# Mutations in a minibinder against Sphingomonas CoxE

The target was CoxE from Sphingomonas, and the sequence used may represent one domain of the protein.

Target sequence: MPDFEALVRAHGDWLAFLATILQREGIVSNDELARALSEFASLTVIDRPEEGRILAFWAAYLQDTSVALRDIPSVH

The binding site was mostly helical and rich in aliphatic and aromatic side chains, with a histidine among them and several charged residues. The binder had 70 residues and met this surface with two helices.

Starting binder sequence: SEDLRRSESISRAQMAAFATVVSFIKKAGGNPILEKAAKGHAEITTKLLSEFSPEVGEEYRRFAERVMSQ

Folding the sequences together gives this model.
Amino acid sequence: MPDFEALVRAHGDWLAFLATILQREGIVSNDELARALSEFASLTVIDRPEEGRILAFWAAYLQDTSVALRDIPSVH
Amino acid sequence: SEDLRRSESISRAQMAAFATVVSFIKKAGGNPILEKAAKGHAEITTKLLSEFSPEVGEEYRRFAERVMSQ
């Protein structure tokens, strides 16, 4: 039976990968996408707390990935 | 069950995140390379959700196709 936290992390990893492509193409930075998700999470948590917490987790994850991507030579 | 409820919560969160990503792609004028990457992401997400429930996975797949086609 799949582990809930592992599934959330797996989805976050793929979201971060797609966000990396968007930033590379100049569409939206990871920081801008993270802000959009964080704002959405803040509204969502009012009525759907678990969904809102997941969105907030991914928003924070994208911000951490943004820092890590700046340190990785292959993305420069 | 709790597993089904949690998988539905993950699916709804991922739907919101995916729609957000696709809205940025479309605002930038639509890019076939990015749309293909988003489609690939949706296929993988569908596969993972289907491991919890085929019905949750299929619901996500239909949502993602609808979002991509708008």

The structures and binding outcomes described here were all computed, and none was measured. Each step made one mutation in the current lead, meaning the best design up to that point, and was judged against it.

## Step 1: Q14R

Gln14, in the binder's first helix, lay against the target's His11 and Trp58 before it was changed to arginine. The mutation was predicted to be harmful and was dropped. The variant could not be placed reliably on the target, so its contacts offered no explanation. A longer, charged side chain may have been hard to accommodate beside these rings.

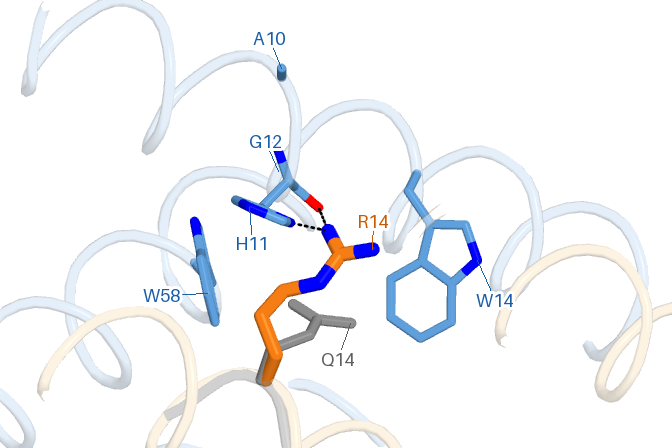
Close-up of Q14R, with the old side chain in gray, the new one in orange and target residues, including His11 and Trp58, in blue. These views use one predicted model apiece and draw its polar contacts as dashes; the text follows the consensus of the predictions, so the two can differ.

## Step 2: A13Y

Tyrosine replaced the neighboring Ala13, whose methyl group sat against the target's Ile54, Leu55 and Trp58. This variant underperformed in silico, and alanine stayed. No dependable model of the complex emerged, but a plausible reading was that the helices approached too closely here to admit a large ring.

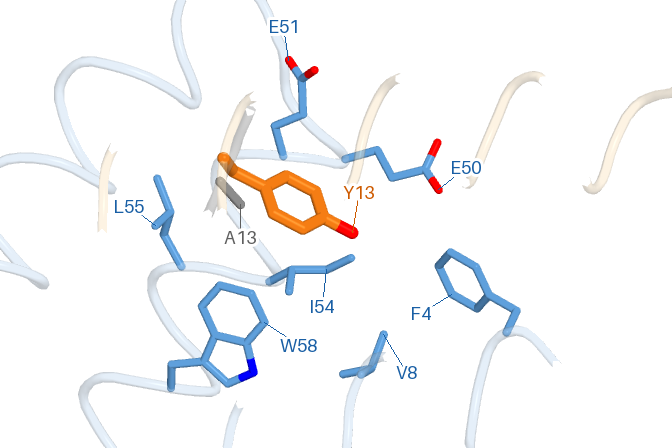
A13Y is shown with target residues including Ile54, Leu55 and Trp58.

## Step 3: I10K

Ile10 of the first helix, which touched the target's Phe4, Leu7 and Val8, became lysine. The change was predicted to be tolerated, with no gain, so the current lead stood. Lysine kept those contacts, reached Trp58 and formed a hydrogen bond with His11. Its long hydrocarbon stem probably stood in for isoleucine, while the hydrogen bond may have offset the cost of bringing a charge to a nonpolar patch.

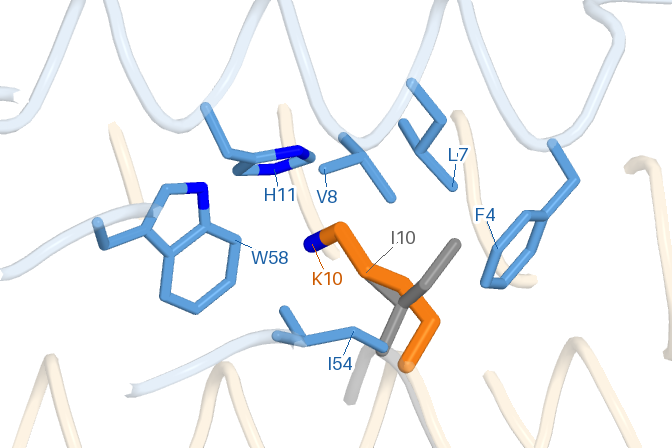
I10K appears beside the target's Phe4, Leu7, Val8, His11 and Trp58.

## Step 4: S7L

Leucine was substituted for Ser7, a first-helix residue with no consistent target contact. The calculation strongly favored this variant, and it became the current lead. The new leucine rested on the target's Phe4, probably covering nonpolar surface that serine had left exposed. Leucine also suits a helix better than serine does. The gain came even though binder Arg5 lost its salt bridge to target Glu50, and binder Leu34 and Thr45 parted from target Ile21 and His11, respectively.

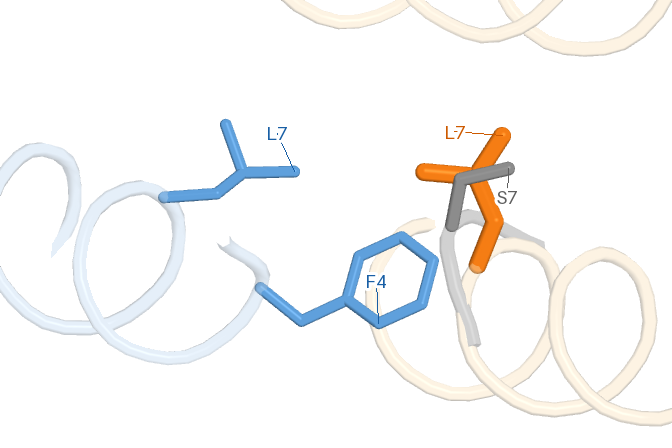
S7L is drawn with the target's Phe4 and Leu7.

## Step 5: Q14F

The binder's Gln14, still against the target's His11 and Trp58, was changed to phenylalanine. This was predicted to be severely damaging and was not kept. The ring retained both neighbors and added the target's Leu7, so the contacts alone did not explain the result. Taken with Q14R, it suggested that the space beside His11 suited a neutral, polar side chain of moderate size.

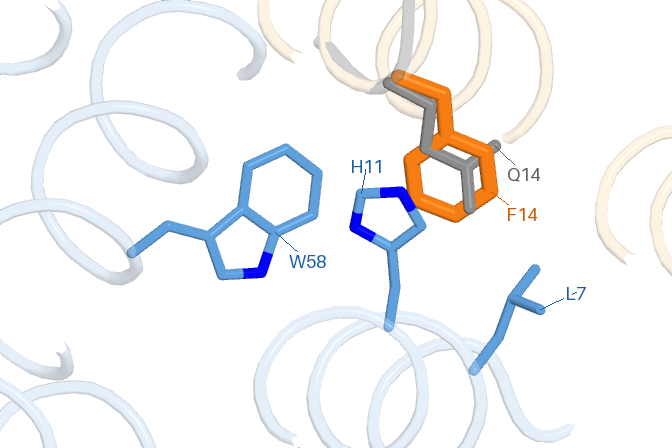
Q14F is seen among the target's Leu7, His11 and Trp58.

## Step 6: F24L

Farther along the first helix, Phe24 covered the target's Val28, Leu33 and Ala36. Replacing it with leucine was disfavored by the calculation, so phenylalanine remained. Leucine reached only Val28, and a hydrogen bond that appeared between binder His41 and target His11 did not make up the difference. The smaller side chain apparently could not span the patch as the ring had.

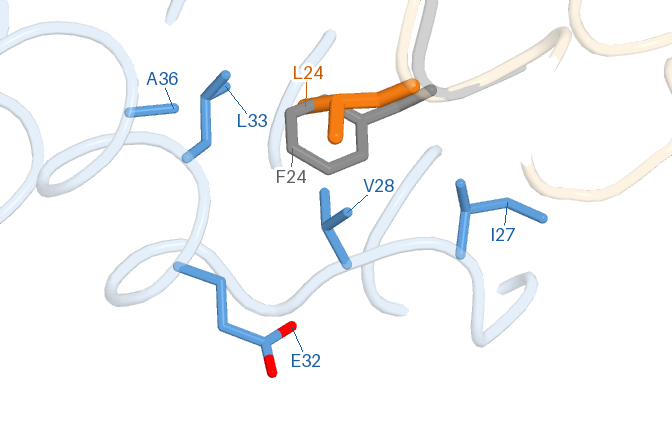
F24L is shown near the target's Val28, Leu33 and Ala36.

## Step 7: A17P

Proline took the place of Ala17, which faced the target's Trp58 from the middle of the first helix. The variant underperformed badly in silico and was discarded. Proline touched the target's Leu15, Leu37 and Leu55 as well as Trp58, but nearby contacts shifted: binder Ala13 and Ala16 lost Leu55, and binder Thr20 lost Leu37. Proline lacks the backbone NH needed for helical hydrogen bonding, so it probably distorted the helix.

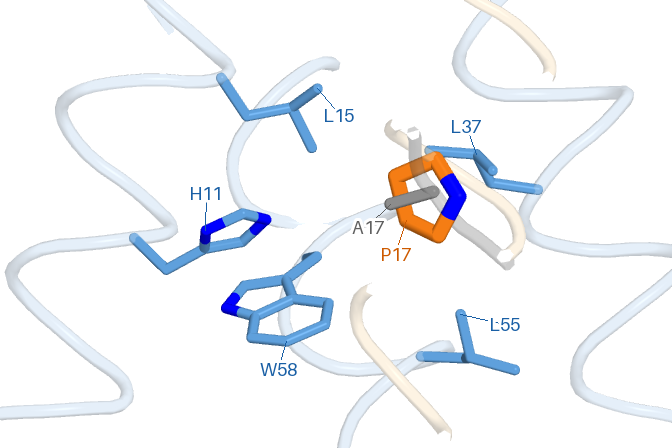
A17P appears with the target's Leu15, Leu37, Leu55 and Trp58.

## Step 8: F24Y

This mutation added a hydroxyl to the binder's Phe24, the ring lying over the target's Val28, Leu33 and Ala36. It was predicted to be harmless but no improvement, and was not adopted. Tyrosine held on to Val28 and Leu33 while losing Ala36. Keeping a ring of the same size seemed to preserve enough of the fit.

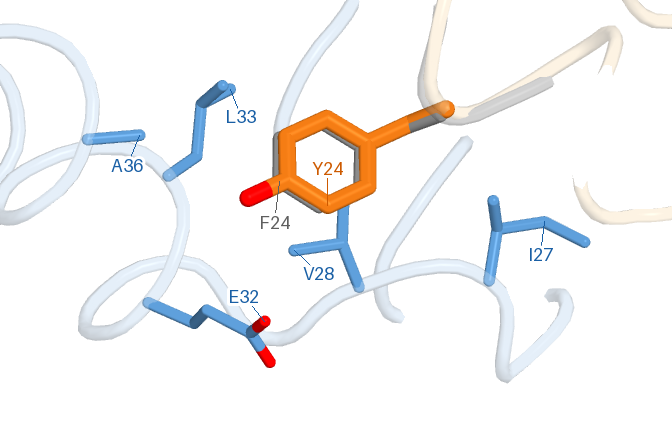
F24Y is drawn alongside the target's Val28, Leu33 and Ala36.

## Step 9: D3S

Near the binder's N-terminus, Asp3 contacted the target's Pro2 and Phe4 and was changed to serine. The calculation favored neither version, which left the current lead in place. Serine touched Phe4 alone. Aspartate had formed no salt bridge with the target, which may be why its charge was dispensable.

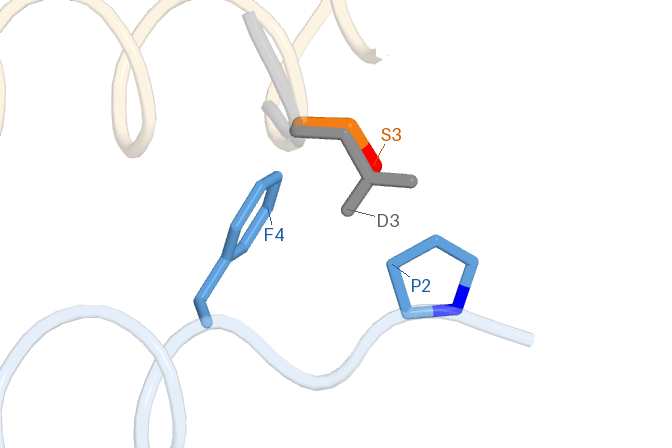
D3S is shown beside the target's Pro2 and Phe4.

## Step 10: F52Y

Phe52, in the binder's second helix, leaned on the target's Pro2, Phe4 and Leu7. Tyrosine in its place was predicted to be tolerated, though it brought no benefit and was not carried forward. The new ring stayed with Pro2 and Leu7 and gave up Phe4. This edge of the interface probably had room for a hydroxyl.

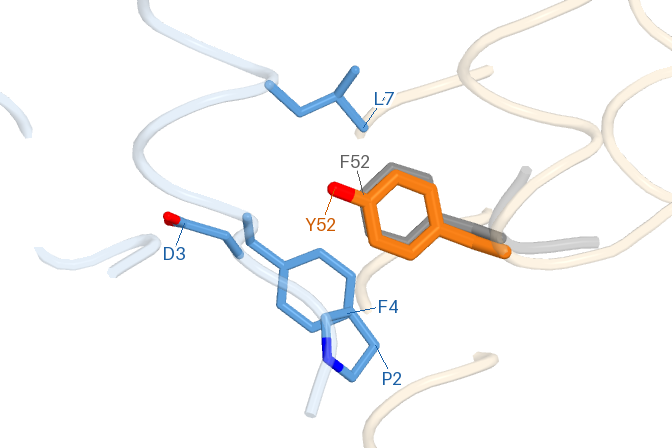
F52Y appears next to the target's Pro2, Phe4 and Leu7.

## Step 11: F52W

The same binder residue, in contact with the target's Pro2, Phe4 and Leu7, was next enlarged to tryptophan. The variant performed about as well as the current lead in silico and did not replace it. Tryptophan settled on the target's Met1 and Pro2, and some contacts elsewhere lapsed, including that of binder Gln14 with target Trp58. The target's N-terminal loop may have been adaptable enough to accept different rings.

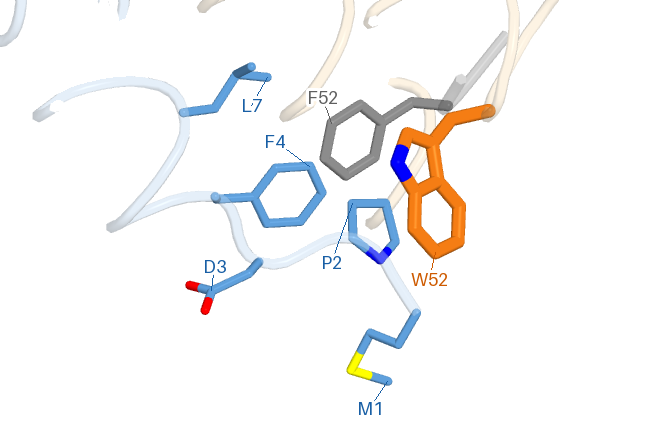
F52W is seen with the target's Met1, Pro2, Phe4 and Leu7.

## Step 12: I10A

The binder's Ile10, now nestled among the target's Phe4, Leu7, Val8 and Ile54, was cut back to alanine. The mutation was predicted to be very harmful and was rejected. Alanine reached only Phe4, and the binder's own Asp3 and Leu7 both lost contact with that ring. Since lysine had been tolerated earlier, the likely requirement was enough hydrocarbon to fill the space.

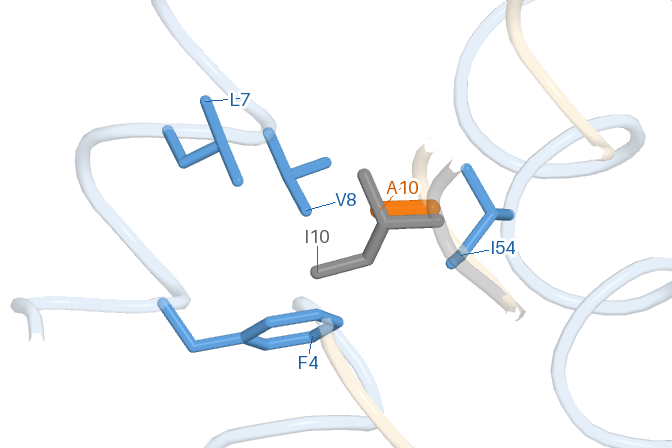
I10A is shown among the target's Phe4, Leu7, Val8 and Ile54.

## Step 13: T20I

Thr20 of the first helix, which touched the target's Leu37, became isoleucine. This variant outperformed the current lead in silico and took its place, carrying S7L along. Isoleucine kept Leu37 and extended to the target's Phe40, while binder His41 gained a hydrogen bond to target His11. Both side chains branch at the beta carbon, but isoleucine is larger and has no hydroxyl, which probably made it the better match for these nonpolar neighbors.

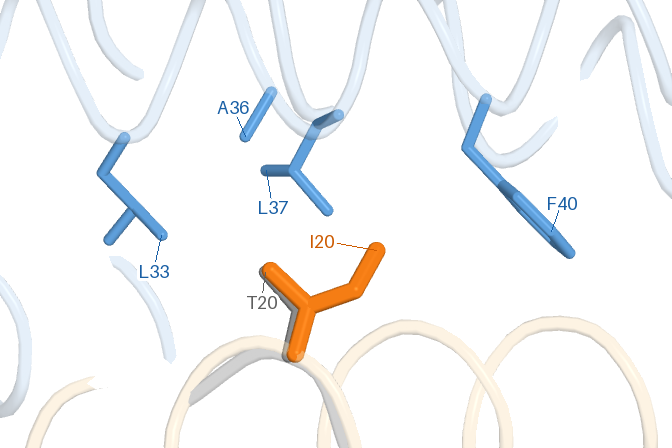
T20I is drawn with the target's Leu33, Ala36, Leu37 and Phe40.

## Step 14: H41A

Alanine replaced His41 of the second helix, which hydrogen-bonded to the target's His11 and lay against Trp14 and Leu18. The change was predicted to be harmless, but with nothing gained the current lead kept histidine. Alanine retained only Trp14. The contacts did not explain why so little changed, though the histidine's interactions may have just repaid the cost of burying its polar ring.

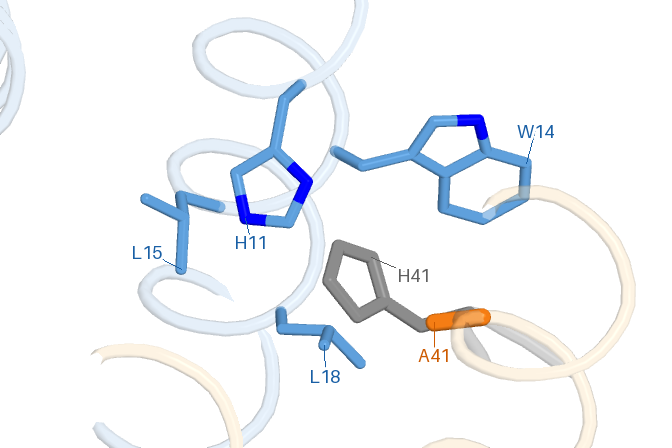
H41A appears with the target's His11, Trp14 and Leu18.

## Step 15: F24W

In the current lead, Phe24 contacted the target's Val28, Glu32, Leu33 and Ala36. The calculation disfavored exchanging it for tryptophan, and the mutation was dropped. Despite its size, tryptophan touched only Val28, and binder Ile25 came away from target Leu22. The double ring was probably too bulky to lie as phenylalanine had.

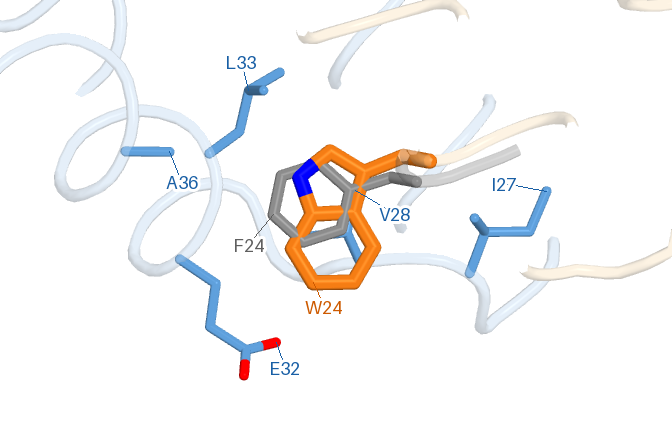
F24W is shown by the target's Val28, Glu32, Leu33 and Ala36.

## Step 16: F24L

Leucine was tried again, now alongside T20I, in place of the Phe24 that spanned the target's Val28, Glu32, Leu33 and Ala36. It was predicted to be damaging and was not retained. As before, only the Val28 contact survived, suggesting that the binder's Ile20, a helical turn away, could not compensate for the missing ring.

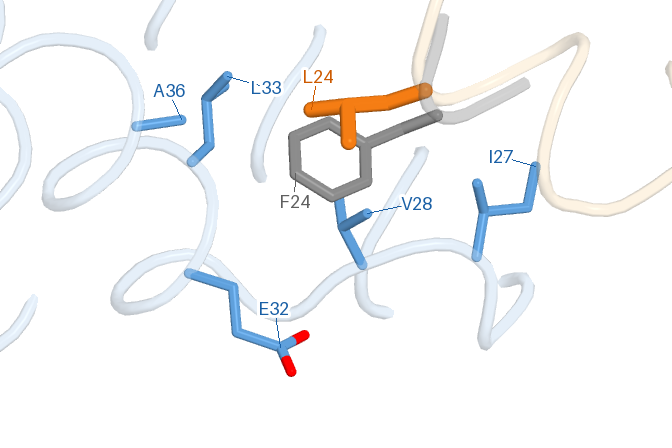
F24L is seen with the target's Val28, Glu32, Leu33 and Ala36.

## Step 17: I10A

Alanine was also revisited at the binder's Ile10, which still sat among the target's Phe4, Leu7, Val8 and Ile54. The variant underperformed by a wide margin in silico, so isoleucine stayed. Alanine merely grazed the target, and the binder's Asp3 and Leu7 again lost their contacts. A long side chain here appeared to seat the whole beginning of the helix.

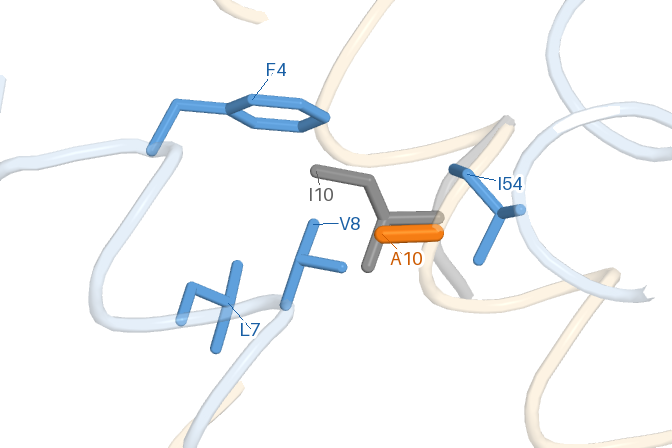
I10A is drawn beside the target's Phe4, Leu7, Val8 and Ile54.

## Step 18: F24V

Valine was substituted for the binder's Phe24, removing the ring that met the target's Val28, Glu32, Leu33 and Ala36. This was predicted to be harmful, and the current lead was unchanged. Valine reached only Val28. Binder Phe18 gained contact with target Trp14, but binder Ile25 and Phe52 lost target Leu22 and Phe4, respectively. Like leucine, valine was probably too small to cover the patch.

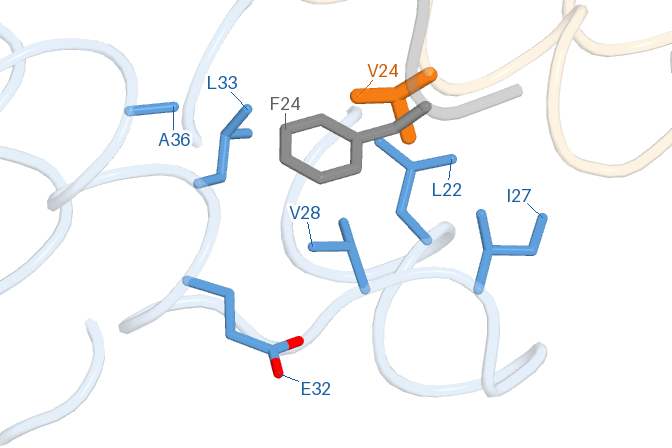
F24V appears near the target's Leu22, Val28, Leu33 and Ala36.

## Step 19: L48S

Leu48 of the second helix, which rested on the target's Leu7, became serine. The mutation was predicted to be advantageous and was kept. Serine formed a hydrogen bond with the target's His11 and touched Trp14. Around it, the binder's Gln14 gained a hydrogen bond to His11, its His41 lost one, and its Ile10 exchanged contact with target Ile54 for His11. Binder Ser9 also formed a hydrogen bond to target Glu50. The small polar side chain may have allowed a better arrangement of partners around the target's histidine.

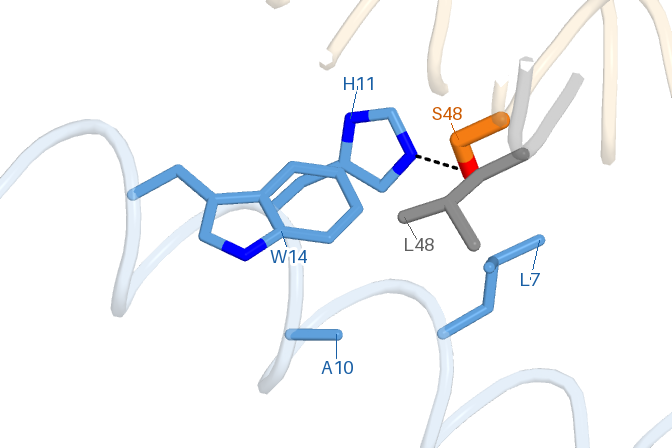
L48S is shown with the target's Leu7, His11 and Trp14.

## The resulting design

The best design combined S7L, T20I and L48S. It far outperformed the starting binder in silico, and its interface was predicted with confidence.

Final binder sequence: SEDLRRLESISRAQMAAFAIVVSFIKKAGGNPILEKAAKGHAEITTKSLSEFSPEVGEEYRRFAERVMSQ

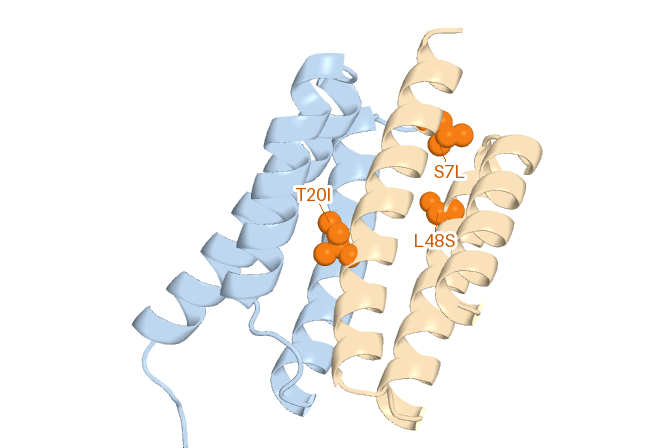
The whole final complex is shown with the target in pale blue, the binder in pale orange and the side chains that differ from the start as orange spheres.

## What the predictions favored against CoxE

The predictions favored a nonpolar face along the binder's first helix. Position 10 needed a long side chain against the target's Phe4, Leu7 and Val8, and either isoleucine or lysine served. Position 24 did best with phenylalanine or tyrosine over the target's Val28 and Leu33. Leucine was strongly preferred to serine at position 7, where it met the target's Phe4 at first and Met1 in the final model. Isoleucine was preferred to threonine at position 20, beside the target's Phe40.

Around the target's His11, the calculation favored neutral hydrogen-bonding partners, namely glutamine at binder position 14 and serine at 48. Other binder positions were more forgiving: 3 accepted serine, 41 accepted alanine, and 52 accepted tyrosine or tryptophan.

The binder changes to avoid, according to the predictions, were alanine at position 10, tyrosine in place of the small Ala13, arginine or phenylalanine at 14, proline within the helix at 17, and leucine, valine or tryptophan at 24.